# Tuning a minibinder against a Helo_like_N domain

An arginine next to a long strip of greasy side chains marks this site on a Helo_like_N domain-containing protein from Spiruromorpha. The starting binder, 85 residues long, lay along that strip with its first and third helices.

Target: MVVGEIKERLYISEPNGAYAIECSNSRTLRFLLTKLLTISSFICAATTNISTATYYLQKQITKTSEKINLLIRSIGSLQPECEMAYDLNEELEMNQLRLFTFKYRLAAIYDVTFPTPSVR

Starting binder: QSKETTIAILDILDDAEEELEKLIREYKKAKDEKSREAVIRKIKELEDDLIEELEKKGLDKYVSPEDLRKFFKNVIEDLRELIKQ

A model of the two together, with the target as the first chain:
């Protein structure tokens, strides 16, 4: 699993494809992501029970994915530009960031345990 | 590391991270300096509460309070810079 940046996006390369967060036009989102990645490094350094950490993170990924789906449906049922749609879009962005962070941590825990071979 | 210890570390840091994100967004939305400084005080309270909880549970040997204090200082410094544009 590889973490990288392509054309103003941050992404995680997964076996089934890439997960990406668009950050090109949001200094706030870039700021948040930078700080959340720092917290992720604390978690990886602190966590040695990989099977338990994996289980925890997989549960959080599932839970957050379900919440994102509910938010998307709720937003789709509202008229554009209403105040509730604005608030729900912000909550959606928060949960998309959380999902990215959980996936990043899962990848980072595996990289510590099973480091990627060096490229020659 | 026990299952209970691993879960505690993850829960505590995840909860703190979620609260920090909410506070950062609140800071960005704040309309005056008084409101922004109130958010800074909340971030400092979050820092203190996080470190206290980790120490009370004996988790400070896994997550360094010194590293957390440096992290929160950096967050506050960079957050103030974010608004200046």
């Amino acid at each position: 699993m590889v973490v990288g940046e392509i054309k103003e996006r941050l992404y995680i390369s997964e076996p089934n494809g890439a997960y990406a967060i668009e950050c090109s036009n949001s200094r706030t989102l870039r700021f948040l992501l930078t700080k959340l990645l720092t917290i992720s490094s604390f978690i990886c350094a602190a966590t040695t029970n990989i099977s338990t950490a994996t289980y925890y993170l997989q549960k959080q990924i599932t839970k957050t994915s379900e919440k994102i789906n509910l938010l998307i449906r709720s937003i789709g049922s509202l008229q554009p530009e209403c105040e509730m749609a604005y608030d729900l879009n912000e909550e959606l962005e928060m949960n998309q960031l959380r999902l990215f962070t959980f996936k990043y941590r899962l990848a980072a825990i595996y990289d510590v345990t099973f480091p990627t071979p060096s490229v020659r | 590391q026990s299952k209970e210890t691993t879960i505690a570390i993850l829960d505590i840091l995840d909860d703190a991270e979620e609260e920090l994100e909410k506070l950062i967004r609140e800071y960005k939305k704040a309309k005056d300096e008084k409101s922004r400084e109130a958010v800074i005080r909340k971030i400092k309270e979050l820092e203190d509460d996080l470190i206290e909880e980790l120490e009370k549970k004996g988790l400070d040997k896994y997550v360094s309070p010194e590293d957390l204090r440096k992290f929160f200082k950096n967050v506050i410094e960079d957050l103030r810079e974010l608004i200046k544009q």

All structures and binding outcomes here were computed rather than measured. Each round made changes to the binder and was compared with the parent sequence, the best design up to that point.

## Round 1: I9V, V63W, Q85Y

These changes came out behind in the prediction. The binder's loop residue Trp63 reached target Phe42, Ile43 and Ala46, but shortening Ile9 lost its Ala46 contact, and replacing Gln85 removed a hydrogen bond to target Arg27. The added bulk apparently did not compensate.

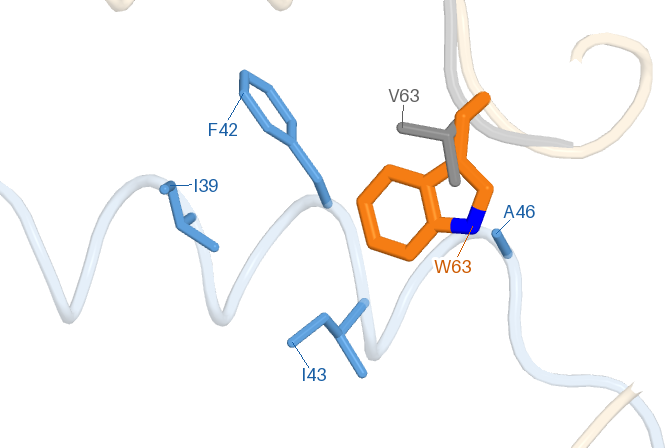
V63W near target Phe42, Ile43 and Ala46, with the old side chain gray, the new one orange and target residues blue. The close-ups each come from a single predicted structure, whose polar contacts are dashed; the text counts only contacts that most of the models share.

## Round 2: L13V, K22Q, K28F

This set was predicted to be neutral and was not kept. Binder Val13 still met target Ile43, while Gln22 drew back from target Met94. In helix 1, Phe28 settled against target Arg27, Thr28 and Phe31, but the binder's tail lost contacts with Arg27.

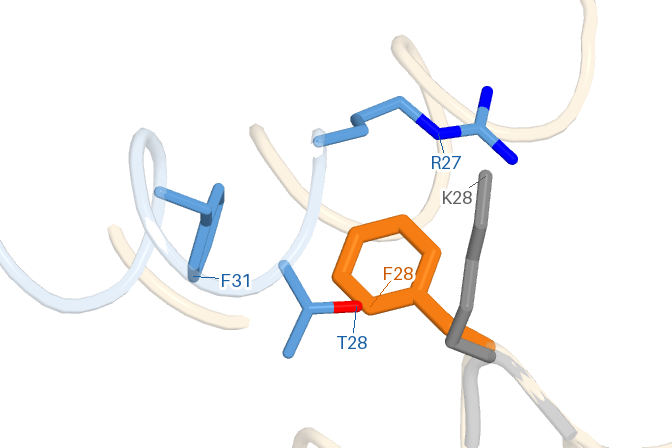
K28F beside target Arg27, Thr28 and Phe31.

## Round 3: T6D, R25M, L82E

The result was a large predicted loss. Binder Asp6 gave up threonine's contact with target Ala53, Met25 could not maintain arginine's salt bridge to target Glu93, and Glu82 lost leucine's hold on target Phe31. Salt bridges gained elsewhere did not appear to offset this.

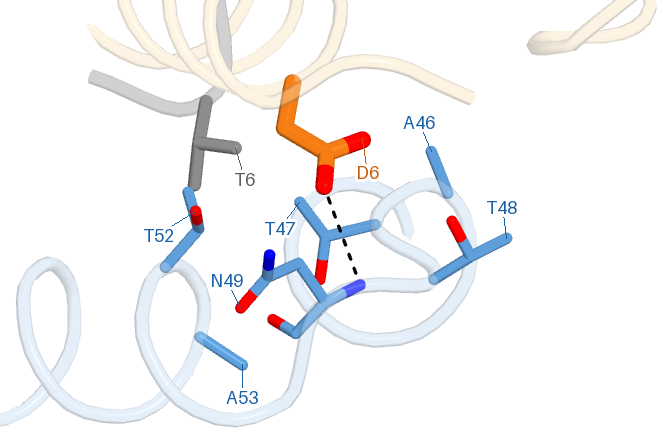
T6D near target Thr47, Asn49, Thr52 and Ala53.

## Round 4: K28F

Alone, K28F was predicted to be neutral. The ring again covered target Arg27, Thr28 and Phe31, where lysine had only grazed Thr28. Binder Gln85 lost its hydrogen bond to Arg27, so the gains and losses may have cancelled.

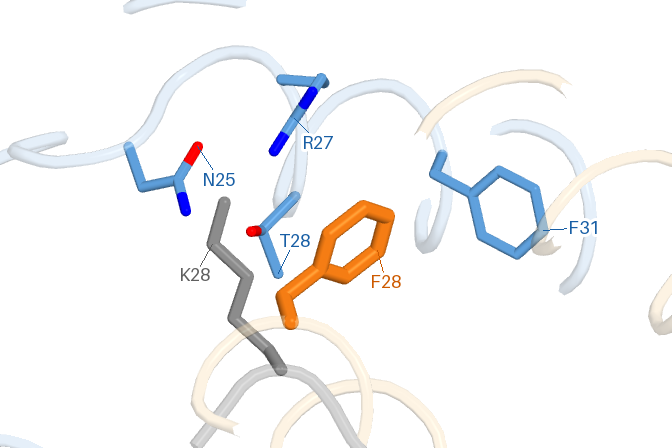
K28F with target Asn25, Arg27, Thr28 and Phe31.

## Round 5: I24V

This variant was predicted to bind better and became the parent sequence. Valine, one carbon smaller, kept isoleucine's contacts with target Phe31 and Leu32, and farther along helix 1, binder Leu10 picked up target Ile43. The helix may have seated more comfortably, though other contacts vanished and the cause is unclear.

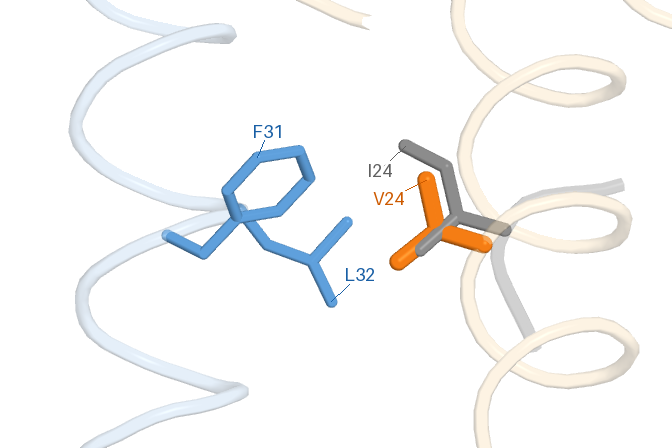
I24V facing target Phe31 and Leu32.

## Round 6: T6R, L10A, E17D

The variant came out far behind in the prediction, with no reliable placement on the target. All the changes hit helix 1's binding face. Thr6 had nestled by target Thr52 and Ala53, Leu10 had covered Ile43 and Tyr56, and Glu17 had lain across Leu36 and Ile39 while pairing with Arg105. Any of them could have been responsible.

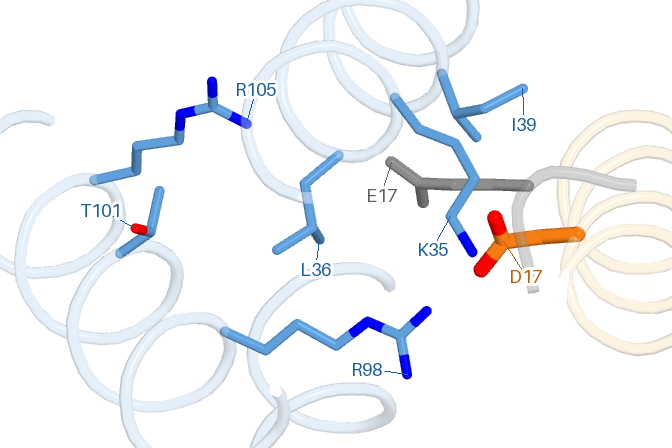
E17D near target Leu36, Ile39 and Arg105.

## Round 7: I7V, E17L, E21K

This was a much poorer predicted binder, and its position was uncertain. Binder Ile7 had touched target Thr52, and Glu21 had touched Met94. Leu17 could not form the Arg105 salt bridge, and Lys21 brought positive charge near target Arg98, both plausible penalties beside a basic patch.

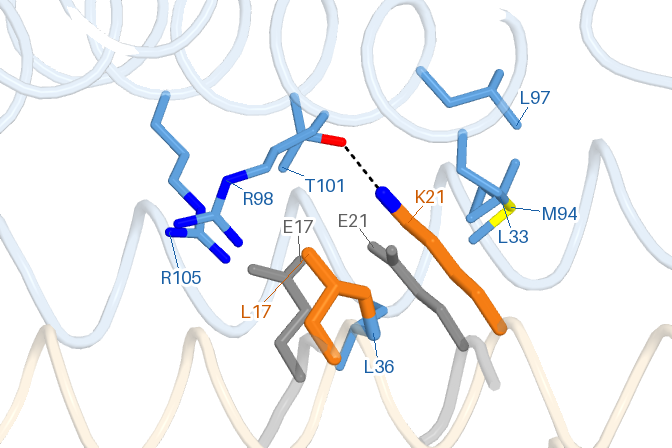
E21K and E17L near target Leu36, Met94, Arg98 and Arg105.

## Round 8: I9P, L13F, K84S

A large predicted loss followed, without a dependable complex. Binder Leu13 had rested on target Ile43, whereas Ile9 and Lys84 were peripheral. Proline lacks the backbone NH that a helix needs, making Pro9 the natural suspect.

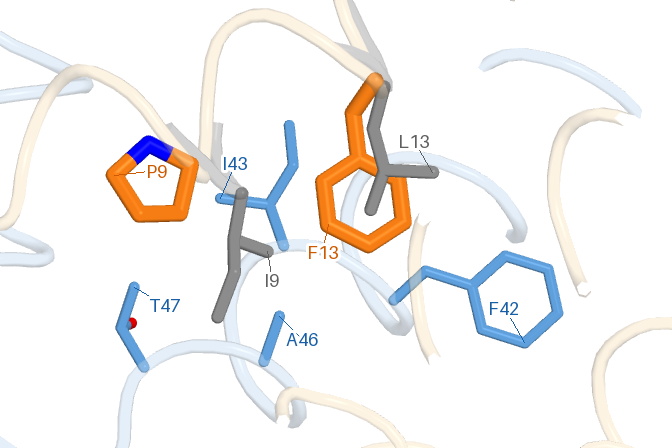
L13F and I9P beside target Phe42, Ile43, Ala46 and Thr47.

## Round 9: E17D, N74Q

These conservative changes were predicted to be strongly deleterious, leaving the binding mode unresolved. Binder Asn74 had only brushed target Lys35, so suspicion fell on Asp17. Aspartate keeps the charge but is a methylene shorter, perhaps too short to cover target Leu36 and Ile39 and still reach Arg105.

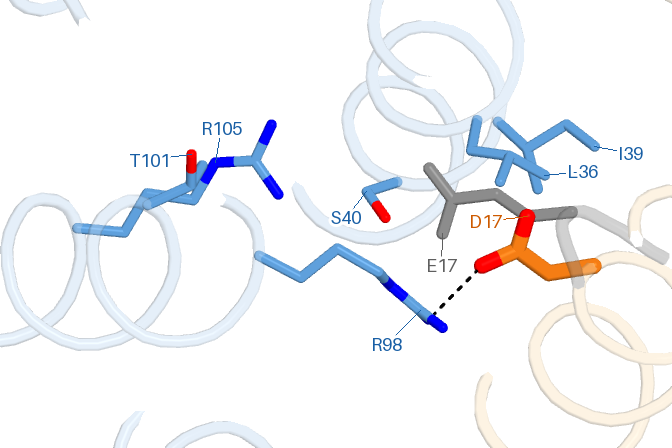
E17D with target Leu36, Ile39 and Arg105.

## Round 10: D14E, E17F

This pair was predicted to bind far worse. Binder Phe17 retained target Ile39 but lost Leu36 and the Arg105 salt bridge. Glu14 took over Arg105 and touched Phe102, abandoning aspartate's partner Arg98. Supplying the charge from another position did not seem to replace Glu17.

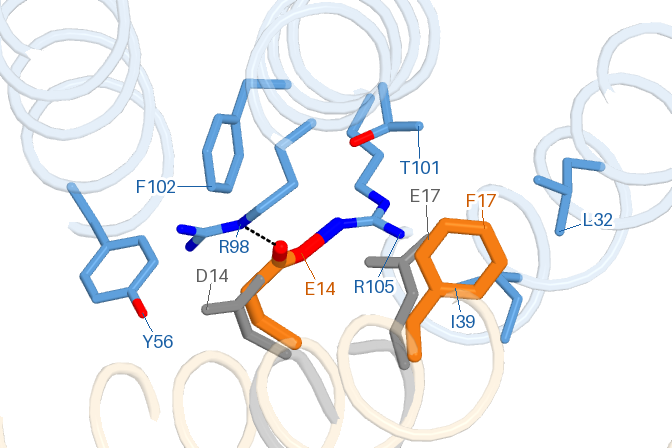
D14E and E17F near target Ile39, Arg98, Phe102 and Arg105.

## Round 11: K28T

The change was predicted to be neutral, so the parent sequence stayed. Like lysine, the binder's new threonine merely skimmed target Thr28, suggesting that the charge here mattered little.

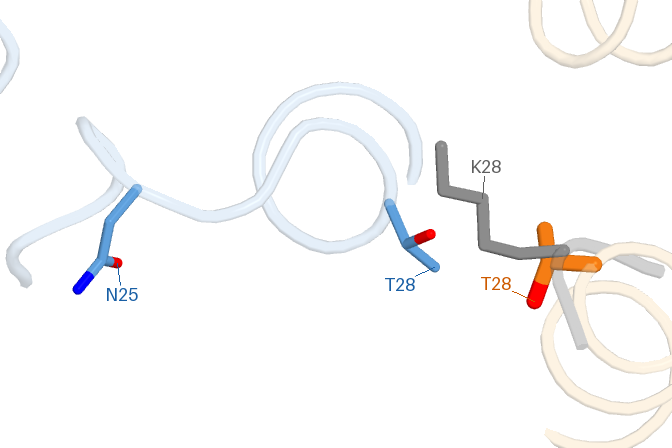
K28T beside target Asn25 and Thr28.

## Round 12: E18D, L68E, L79F

The trio came out far behind in the prediction and could not be placed convincingly. Binder Glu18 had been marginal, but helix 3's Leu68 and Leu79 had met target Phe42 and Phe31, respectively. Glu68 probably put a charge into a greasy contact, and Phe79 may have caused crowding.

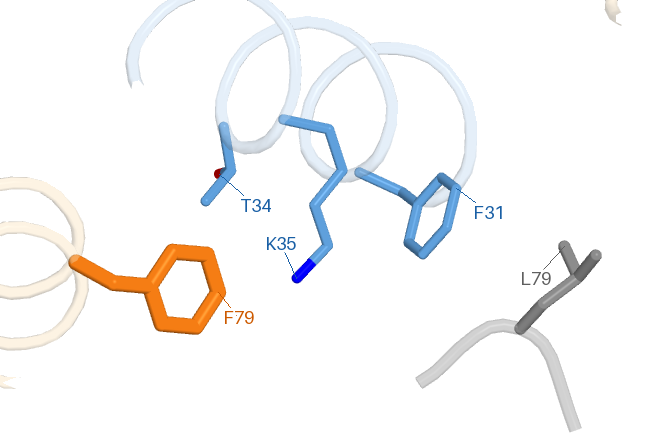
L79F laid onto the earlier design's pose, near target Phe31, Thr34 and Lys35.

## Round 13: T6N, D14E, E21I

Here the predicted loss was large, and no trustworthy arrangement emerged. The changes altered binder Thr6's contact with target Asn49, Thr52 and Ala53, lengthened the acid that had paired with Arg98, and removed another acid beside Met94. Their effects could not be separated.

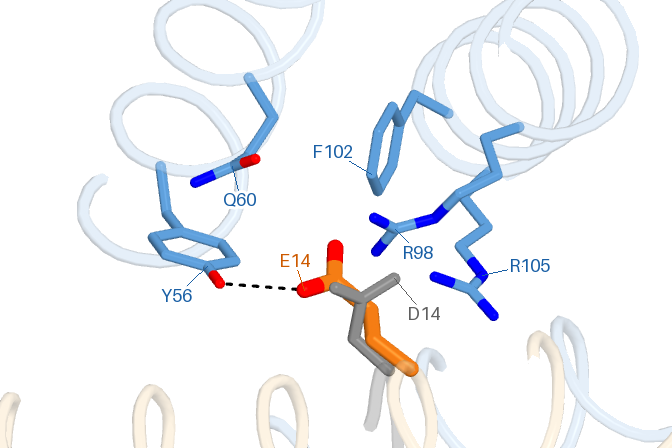
D14E near target Arg98, Phe102 and Arg105.

## Round 14: L10K, K28A, K29N

This variant was predicted to bind much worse, with no settled orientation. Lys10 introduced a charge where leucine had met target Ile43, Ala53 and Tyr56, and Asn29 removed a salt bridge to target Glu90. Binder position 28 had been tolerant, so Ala28 seemed a less likely cause.

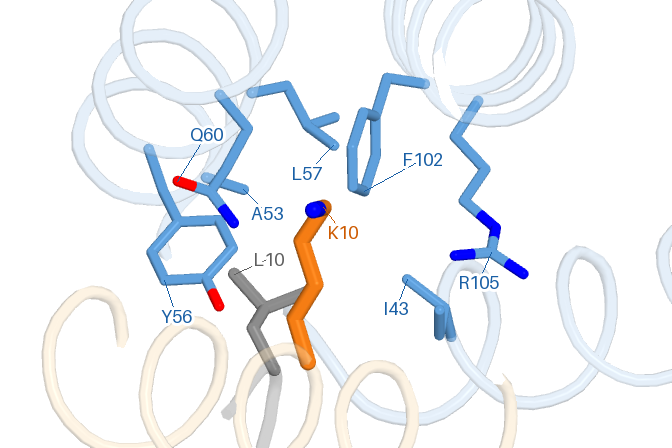
L10K laid onto the earlier design's pose, among target Ile43, Ala53, Tyr56 and Leu57.

## Round 15: L10I, D67E

The pair was a far poorer predicted binder. Binder Ile10 kept target Tyr56 but lost Ile43, Thr47 and Ala53, while Glu67 in helix 3 loosened from target Phe42. Isoleucine branches close to the backbone and may have filled this pocket less well than leucine.

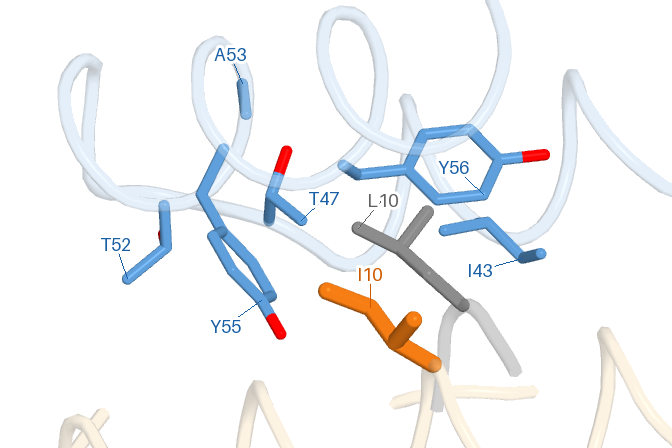
L10I with target Ile43, Thr47, Ala53 and Tyr56.

## Round 16: L13F, K28F

This combination came out ahead in the prediction and became the parent sequence. Binder Phe13 spanned target Ile39 as well as Ile43, and Phe28 again met target Arg27, Thr28 and Phe31. K28F had been neutral before I24V, which hinted that Phe13 helped, though it was never tested alone. The result also strengthened the case against Pro9 in round 8.

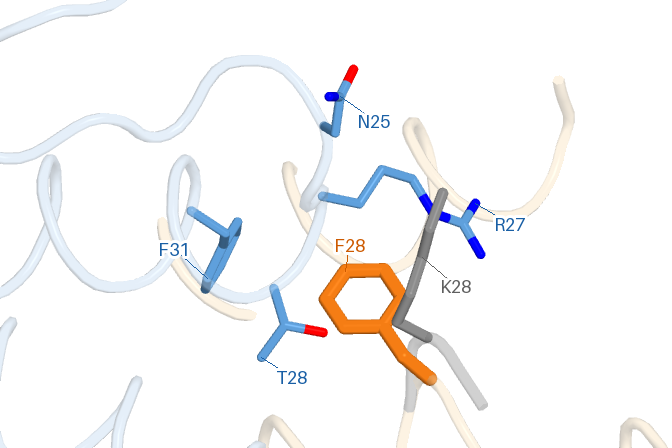
K28F against target Arg27, Thr28 and Phe31.

## Round 17: L10Y, D14Y, K70E

These changes gave a predicted gain and were kept. Binder Tyr10 retained target Ala53 and Tyr56, added Ile43 and Leu57, and hydrogen-bonded to Thr47, consistent with a greasy pocket that has a polar edge. Tyr14 traded the Arg98 salt bridge and a Gln60 hydrogen bond for packing against target Gln60 and Phe102. Glu70 only grazed target Val119. The tyrosines looked the likelier contributors, but neither was isolated.

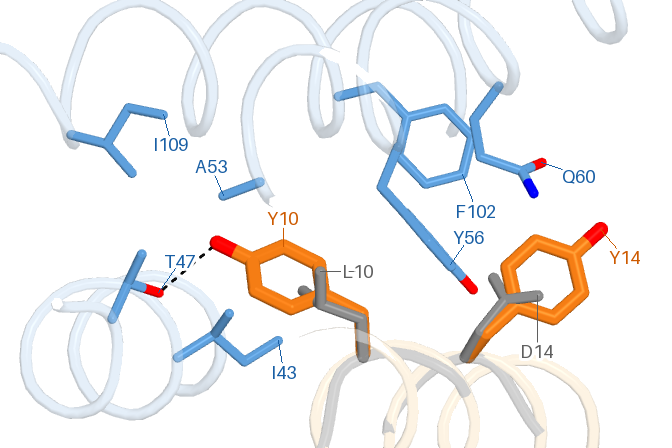
L10Y and D14Y near target Ile43, Thr47, Tyr56, Gln60 and Phe102.

## What this target wants from a binder

The best design came from round 17 and carried L10Y, L13F, D14Y, I24V, K28F and K70E. It was predicted to bind far better than the start, with a confidently modelled interface.

Final binder: QSKETTIAIYDIFYDAEEELEKLVREYFKAKDEKSREAVIRKIKELEDDLIEELEKKGLDKYVSPEDLREFFKNVIEDLRELIKQ

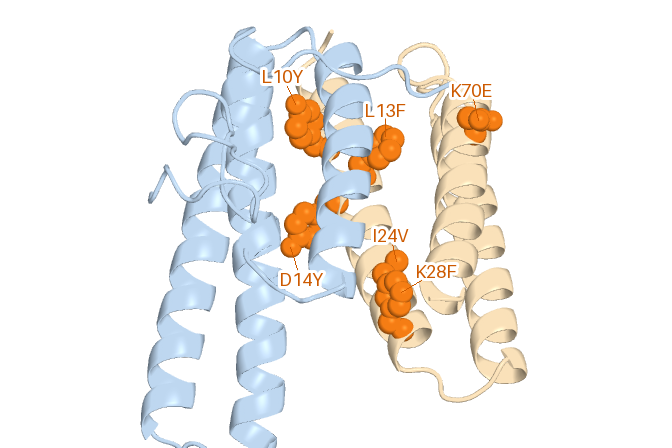
The final complex, with the target pale blue, the binder pale orange and side chains that differ from the start as orange spheres.

The predictions favored aromatics at binder positions 10, 13 and 14, covering target Ile39, Ile43, Tyr56 and Phe102, and a compact valine at 24 against target Phe31 and Leu32. Position 28 was permissive. They also favored keeping binder Glu17, whose carbon chain lay on target Leu36 and Ile39 while its charge met Arg105. Every variant replacing it was a large predicted loss, although each carried other changes. The same held for binder Thr6 and Glu21.

In the final model, binder Arg25 and Lys29 paired with target Glu90. Helix 3 laid Leu68, Phe71, Val75, Leu79 and Leu82 along the target's strip from Phe42 to Phe31, with Asp78 bridging to target Lys35.

With the caveat that these changes came in groups, the predictions argued against proline inside helix 1, charges at binder positions 10, 68 and 82, and a shortened or branched residue such as alanine or isoleucine at 10.